Scientist: The target is a DUF427 domain-containing protein: MRATVDGTVIAEAPESELVRIEGNWYFPPSAVAPGALSESPTPYTCPWKGPAQYWDVVTPKGTTKDGAWSYPDLMPSAVDRVGTDFAGYVAFSPGVTVSEG

The starting binder is an antibody Fv: VH: EVQLQESGPSLVKPSQTLSLTCSVTGDSITSDIWSWIRKFPGNKLEYMGYIDFEGDTYYHPSLKSRISITRDTSKNQHYLQLSSVTTEDTATYYCANYEPDYWGEGTLVTVSA VL: DIVLTQSPATLSVTPGDSVSLSCRASQSVNYNLHWYQQKSHESPRLLIKYADELESGIPSRFSGSGSGTDFTLSINSVETEDFGMYFCQQLLHLPVTFGGGTKLEIK

A model of the two together, with the target as the first chain:
Amino acid sequence: MRATVDGTVIAEAPESELVRIEGNWYFPPSAVAPGALSESPTPYTCPWKGPAQYWDVVTPKGTTKDGAWSYPDLMPSAVDRVGTDFAGYVAFSPGVTVSEG
Amino acid sequence: EVQLQESGPSLVKPSQTLSLTCSVTGDSITSDIWSWIRKFPGNKLEYMGYIDFEGDTYYHPSLKSRISITRDTSKNQHYLQLSSVTTEDTATYYCANYEPDYWGEGTLVTVSA
Amino acid sequence: DIVLTQSPATLSVTPGDSVSLSCRASQSVNYNLHWYQQKSHESPRLLIKYADELESGIPSRFSGSGSGTDFTLSINSVETEDFGMYFCQQLLHLPVTFGGGTKLEIK
Repeated sequence: MRATVDGTVIAEAPESELVRIEGNWYFPPSAVAPGALSESPTPYTCPWKGPAQYWDVVTPKGTTKDGAWSYPDLMPSAVDRVGTDFAGYVAFSPGVTVSEG
Repeated sequence: EVQLQESGPSLVKPSQTLSLTCSVTGDSITSDIWSWIRKFPGNKLEYMGYIDFEGDTYYHPSLKSRISITRDTSKNQHYLQLSSVTTEDTATYYCANYEPDYWGEGTLVTVSA
Repeated sequence: DIVLTQSPATLSVTPGDSVSLSCRASQSVNYNLHWYQQKSHESPRLLIKYADELESGIPSRFSGSGSGTDFTLSINSVETEDFGMYFCQQLLHLPVTFGGGTKLEIK
């Protein structure tokens, strides 16, 4: 599985290392290319996952505002609901293409 | 298999409180998020609010002063109360889960003097 | 509030036709867009969740596509049981909102 923007691979991992939640693939933080993410102040709180951290996706060709998000502080009930701890895992907005690579 | 069934009055007078019950079978109500949705005449749908599996609630801002969603885990039921109703609250009321992917059969509630 | 605009309001077709229904969001909802069918005197039925995931038990002639603000429900070779109302719904931003619906009717 790969996440790409304008032909640049910004995350890659085997599907077995990803978590699928609400239609989004969540990549482990170690799978994300160094320097690809810059913190965004955009606020969001999921009713069952808790506060989100949005990220701008940065490549040599440009920046995709709020192109990614993660949940660094998961609610304990969210871990129980999903069956695994995905704190800090990174999901991508539609401006980033996620595909089998 | 999860099943949901609404119950309550079909006729309510203006200024009264509308009270509905949703009975859930096939799963515990503590393992999901449960909502109320209504469909107005003319096919407009409104997601009224929900109660999550921790018991915390979220309400549509236009209803926040009038709505209460509660649950009784021993009966496996959740409830809608809507106070100070007017004829504009006439609708078919559905209980549902979060997304929702489970819907009750719906109950028509008419608000009329 | 996120406004979901469905078009067309009514679509008249002959069984066997293939059709596409549109849902446009006033701001991005990422992939958090669901499609429901509601036949007369029935409760809504989930067809497609999260833009393109076919719900278990729904015929494969239904499919969803799109992301962000523009979404499409496609029905390949409409069958007589497919006539009814179709609604889109977003679940990303509170308040949760529905589209105004598209009526699919027999020509």

How does it sit?

Colleague: Structures and outcomes alike come from evaluating modelled interfaces, not from measurement. H: and L: mark the binder's heavy and light chains, numbered sequentially, and unprefixed residues are the target's. The heavy chain covers Pro47, Trp48 and Ser77, with H:Asp32 salt-bridged to Arg81. The light chain meets Arg20, Glu22, Gly23, Tyr44 and Pro94. Each step is compared with the template, the best design so far.

Scientist: L:Tyr31, in CDR-L1, rests on Pro94. What does L:Tyr31Ile do?

Colleague: Predicted affinity falls sharply, and no reliable pose emerges. This template may depend on the ring against proline.

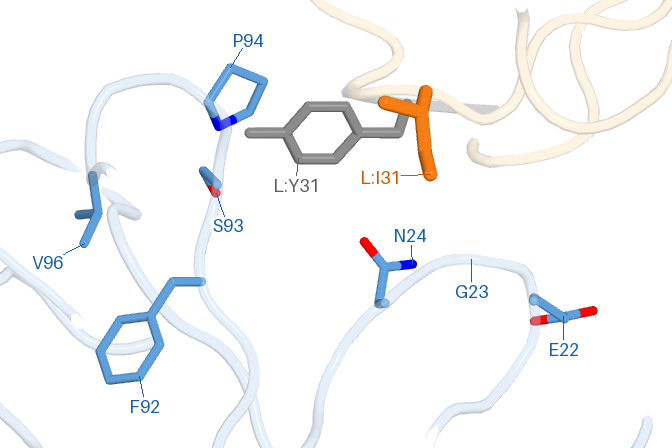
L:Tyr31Ile near Gly23 and Pro94, with the old side chain gray, the new one orange and target residues blue. In every panel, a dashed line is a polar contact in that particular model; some don't hold up in repeat predictions, and the text doesn't count them.

Scientist: L:Glu53, in CDR-L2, forms a salt bridge with Arg20. What about L:Glu53Met?

Colleague: Computed binding is essentially unchanged. Methionine only grazes Arg20 and Gly23, so the bridge seems dispensable, and we keep the template.

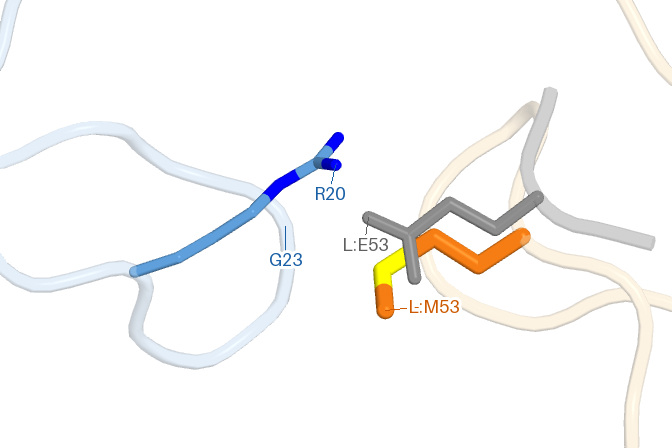
L:Glu53Met near Arg20 and Gly23.

Scientist: L:Asn30, in CDR-L1, also lies against Pro94. And L:Asn30Phe?

Colleague: The modelled interaction gets much weaker. The pose is uncertain, but a bulky ring may not fit there.

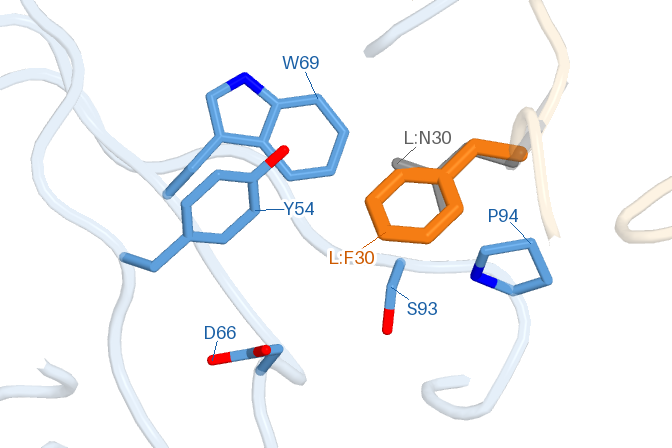
L:Asn30Phe near Trp69, Ser93 and Pro94.

Scientist: L:Tyr50, in CDR-L2, covers Glu22 and Gly23, while L:Leu92, in CDR-L3, lies against Tyr44 with a backbone hydrogen bond. Suppose we combine L:Tyr50Phe and L:Leu92Tyr.

Colleague: The pair is predicted to impair binding. There is no dependable pose, and neither substitution can be blamed individually.

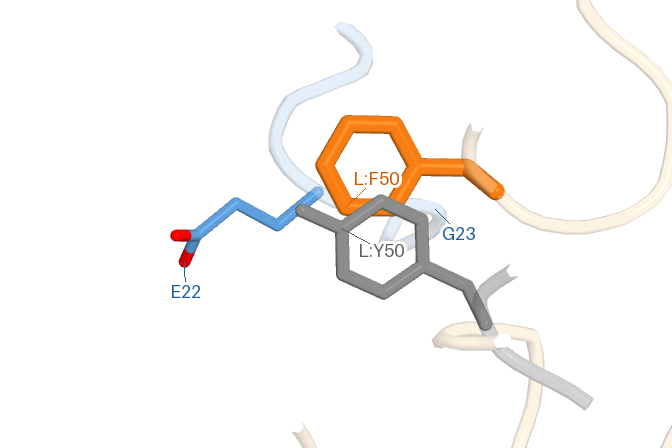
L:Tyr50Phe near Glu22 and Gly23.

Scientist: What if L:Tyr31, on Pro94, takes a polar side chain through L:Tyr31Gln?

Colleague: Computed binding goes down. The placement is again unreliable, though glutamine, like isoleucine, may be a poor stand-in for the ring in this template.

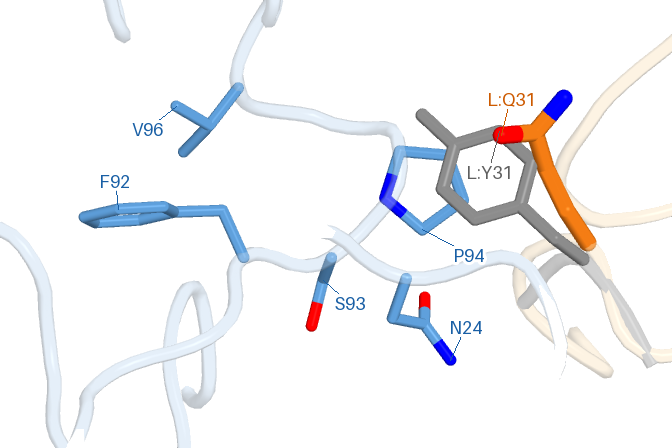
L:Tyr31Gln near Asn24 and Pro94, with the variant laid onto the earlier design's pose.

Scientist: L:Tyr50Arg puts a positive charge where tyrosine meets Glu22 and Gly23. The result?

Colleague: Predicted affinity drops steeply, with no trustworthy pose. A nearby glutamate doesn't guarantee a salt bridge, and the backbone exposed at glycine may prefer a flat ring.

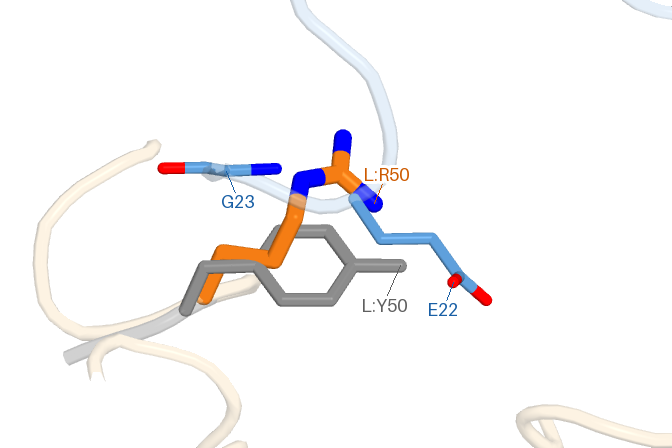
L:Tyr50Arg near Glu22 and Gly23.

Scientist: H:Ile33, in CDR-H1, touches Trp48, and L:Tyr50 still covers Glu22 and Gly23. How about H:Ile33Leu with L:Tyr50Trp?

Colleague: This variant is predicted to bind more tightly and becomes the template. Leucine reaches both Pro47 and Trp48. Tryptophan keeps tyrosine's contacts and hydrogen-bonds to the Glu22 backbone, while H:Phe53 gains contact with Arg81. Fuller packing could explain it, but the credit can't be divided between the substitutions.

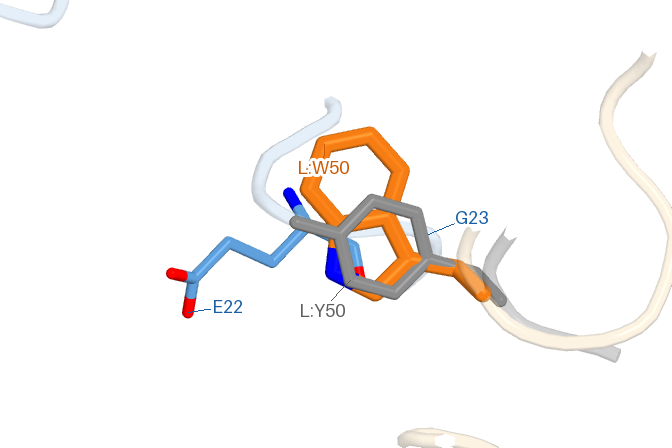
L:Tyr50Trp near Glu22 and Gly23.

Scientist: H:Glu99, in CDR-H3, pairs with Arg81 but sits near the like-charged Glu22. What happens with H:Glu99Tyr?

Colleague: Computed binding goes far down, and the pose becomes doubtful. Losing the bridge, adding bulk, or both probably outweighs any relief from repulsion.

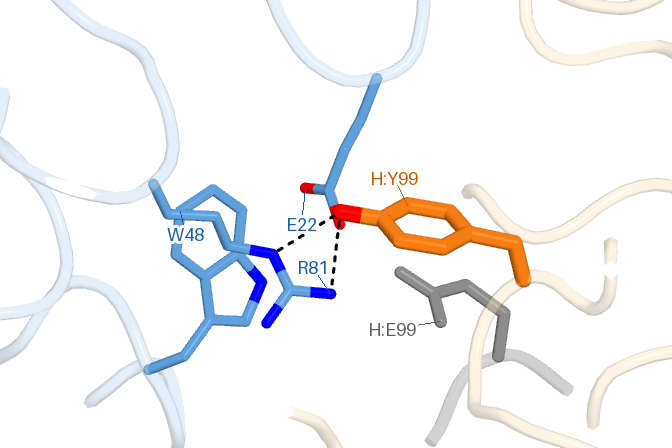
H:Glu99Tyr near Glu22, Trp48 and Arg81.

Scientist: H:Phe53, in CDR-H2, contacts Trp48, Ser77 and Arg81. What does H:Phe53Leu give?

Colleague: Predicted affinity rises, so we carry it forward. Leucine retains only Ser77, and the contacts don't explain the gain. Perhaps a smaller nonpolar side chain sits more easily against this helix.

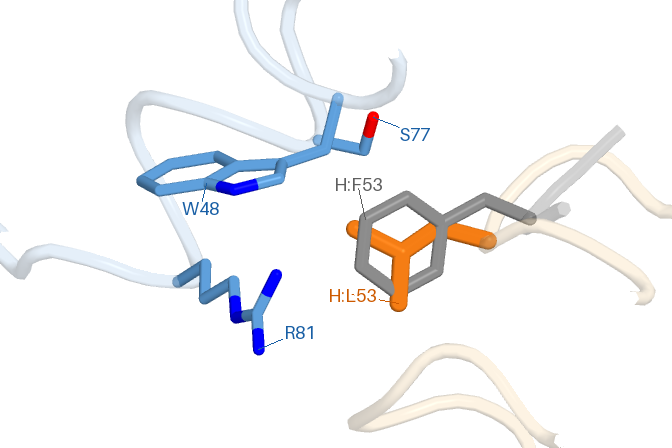
H:Phe53Leu near Trp48, Ser77 and Arg81.

Scientist: L:Tyr31 still rests on Pro94. What does L:Tyr31Ile do in this template?

Colleague: The modelled interaction holds about level, and tyrosine stays. Isoleucine now settles against Gly23. The intervening substitutions may have made the ring less necessary.

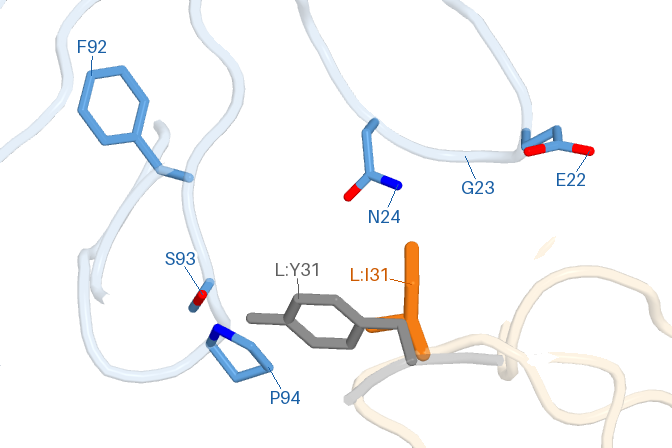
L:Tyr31Ile near Gly23, Asn24 and Pro94.

Scientist: H:Ser31, in CDR-H1, just brushes Arg81. And H:Ser31Asn?

Colleague: Predicted affinity hardly moves, so serine remains. Asparagine is just as peripheral, which likely explains the indifference.

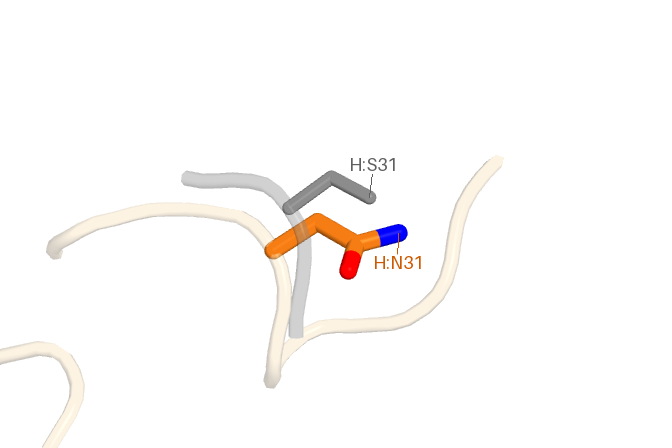
H:Ser31Asn, with no target residue close enough to be drawn.

Scientist: H:Leu53 leans on Ser77. What about H:Leu53Asp?

Colleague: That design is predicted to bind more weakly. Aspartate does hydrogen-bond to Ser77, but this may not repay the cost of stripping water from a charge and losing nonpolar contact.

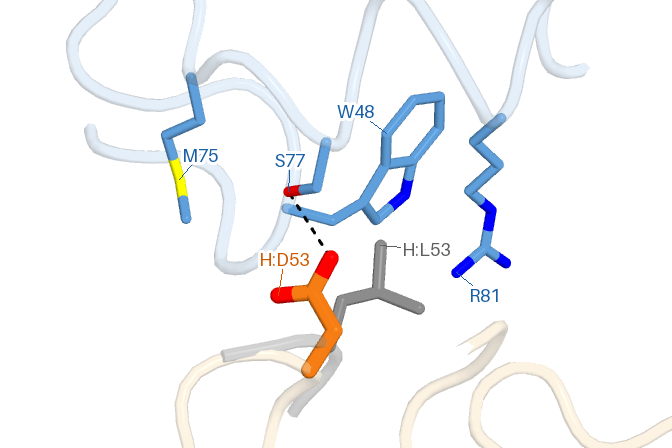
H:Leu53Asp near Met75, Ser77 and Arg81.

Scientist: H:Tyr50, in CDR-H2, sits against Pro47. What comes of H:Tyr50Phe?

Colleague: Computed binding goes up, and phenylalanine joins the template. The Pro47 contact persists, suggesting that the ring does the work and that the hydroxyl may have lacked a good partner.

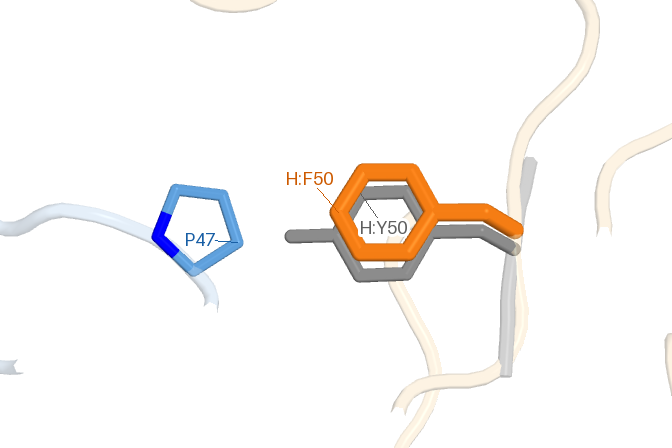
H:Tyr50Phe beside Pro47.

Scientist: L:Leu92 has both packing and a backbone hydrogen bond with Tyr44. How does L:Leu92Asn fare?

Colleague: The modelled interaction gets far weaker. The hydrogen bond survives but the packing disappears, so leucine's fit against the ring appears to matter greatly.

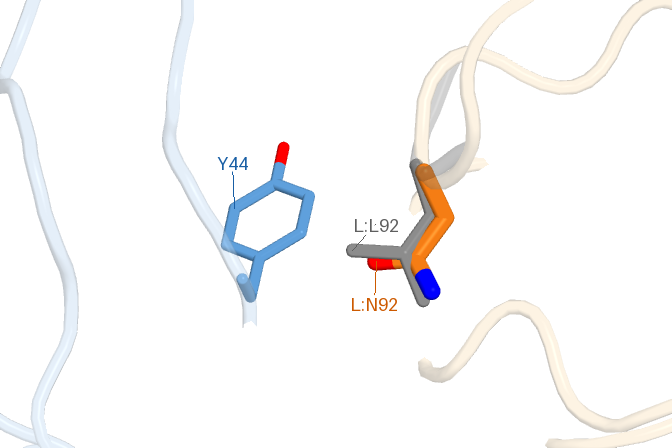
L:Leu92Asn beside Tyr44.

Scientist: With L:Tyr31 on Pro94 in the current template, what does L:Tyr31Ile do?

Colleague: It is predicted to improve binding, and we adopt it. Isoleucine again lies against Gly23. Only H:Tyr50Phe separates this from the neutral attempt, and the contacts don't explain the difference. A subtle shift in pose or variability in the predictions could be responsible.

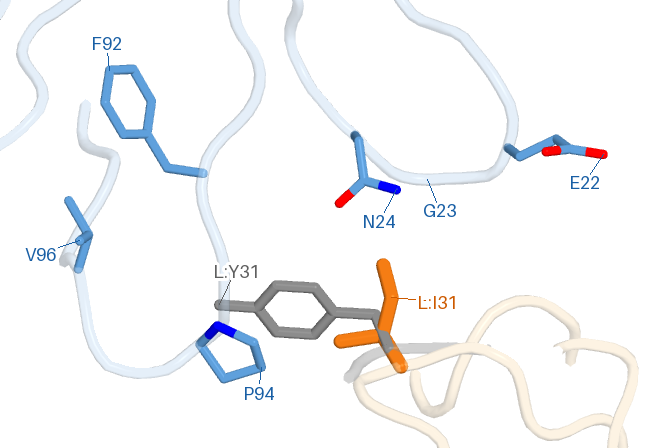
L:Tyr31Ile near Glu22, Gly23 and Pro94.

Scientist: H:Asp52, in CDR-H2, makes only glancing contact with Pro47. And H:Asp52Asn?

Colleague: Predicted affinity rises, and asparagine is kept. It hydrogen-bonds to the Pro47 backbone, plausibly because its amide can donate to a carbonyl where a carboxylate cannot. H:Glu54 also gains a hydrogen bond to the Ser77 backbone, and H:Tyr58 comes against Pro47.

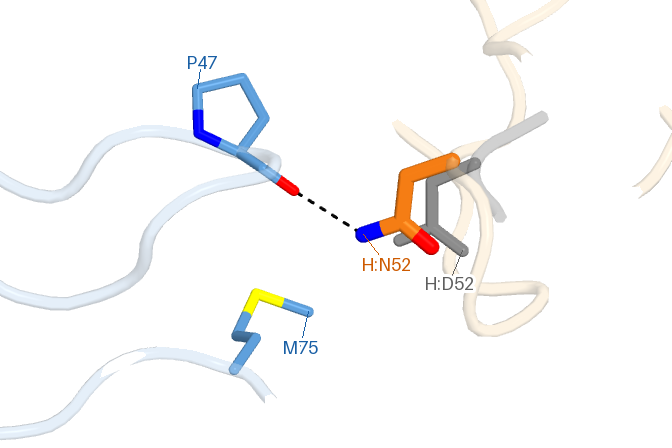
H:Asp52Asn near Pro47 and Met75.

Scientist: Which design is best overall?

Colleague: The one carrying H:Ile33Leu, H:Tyr50Phe, H:Asp52Asn, H:Phe53Leu, L:Tyr31Ile and L:Tyr50Trp. It is predicted to bind far more tightly than the start, with a confidently modelled interface. Its sequence is: VH: EVQLQESGPSLVKPSQTLSLTCSVTGDSITSDLWSWIRKFPGNKLEYMGFINLEGDTYYHPSLKSRISITRDTSKNQHYLQLSSVTTEDTATYYCANYEPDYWGEGTLVTVSA VL: DIVLTQSPATLSVTPGDSVSLSCRASQSVNINLHWYQQKSHESPRLLIKWADELESGIPSRFSGSGSGTDFTLSINSVETEDFGMYFCQQLLHLPVTFGGGTKLEIK

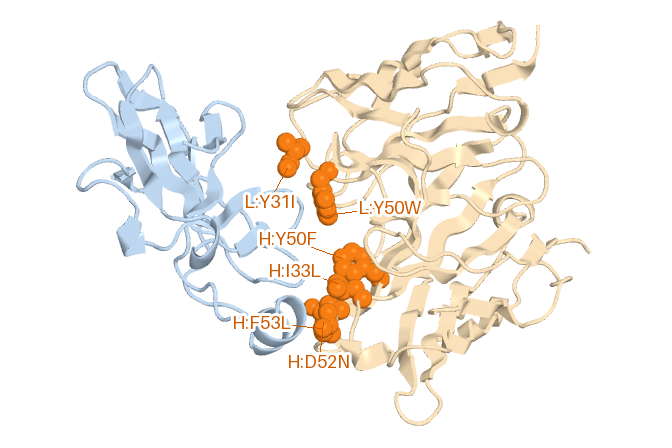
The whole final complex, with the target pale blue, the binder pale orange and side chains that differ from the start as orange spheres.

Scientist: So what does this target want from a binder?

Colleague: The predictions favor nonpolar and aromatic cover over Pro47 and Trp48, supplied by H:Leu33, H:Phe50, H:Tyr58 and H:Tyr98, with H:Asn52 donating to the backbone. At the helix they favor the moderately sized H:Leu53 beside Ser77, where H:Glu54 hydrogen-bonds. Arg81 pairs with the acidic H:Asp32 and H:Glu99, though only the latter is probed.

On the light chain, they favor leucine against Tyr44, the compact L:Asn30 by Pro94, and an aromatic over Glu22 and Gly23. L:Trp50 fills that role, although its benefit is never isolated and its hydrogen bond is absent from the final model. L:Ile31 is favored only in the later template, while the Arg20 bridge seems optional.

They argue against bulky rings at L:30 and H:99, arginine at L:50, and trading leucine's packing for a polar group at H:53 or L:92, even when a hydrogen bond is present.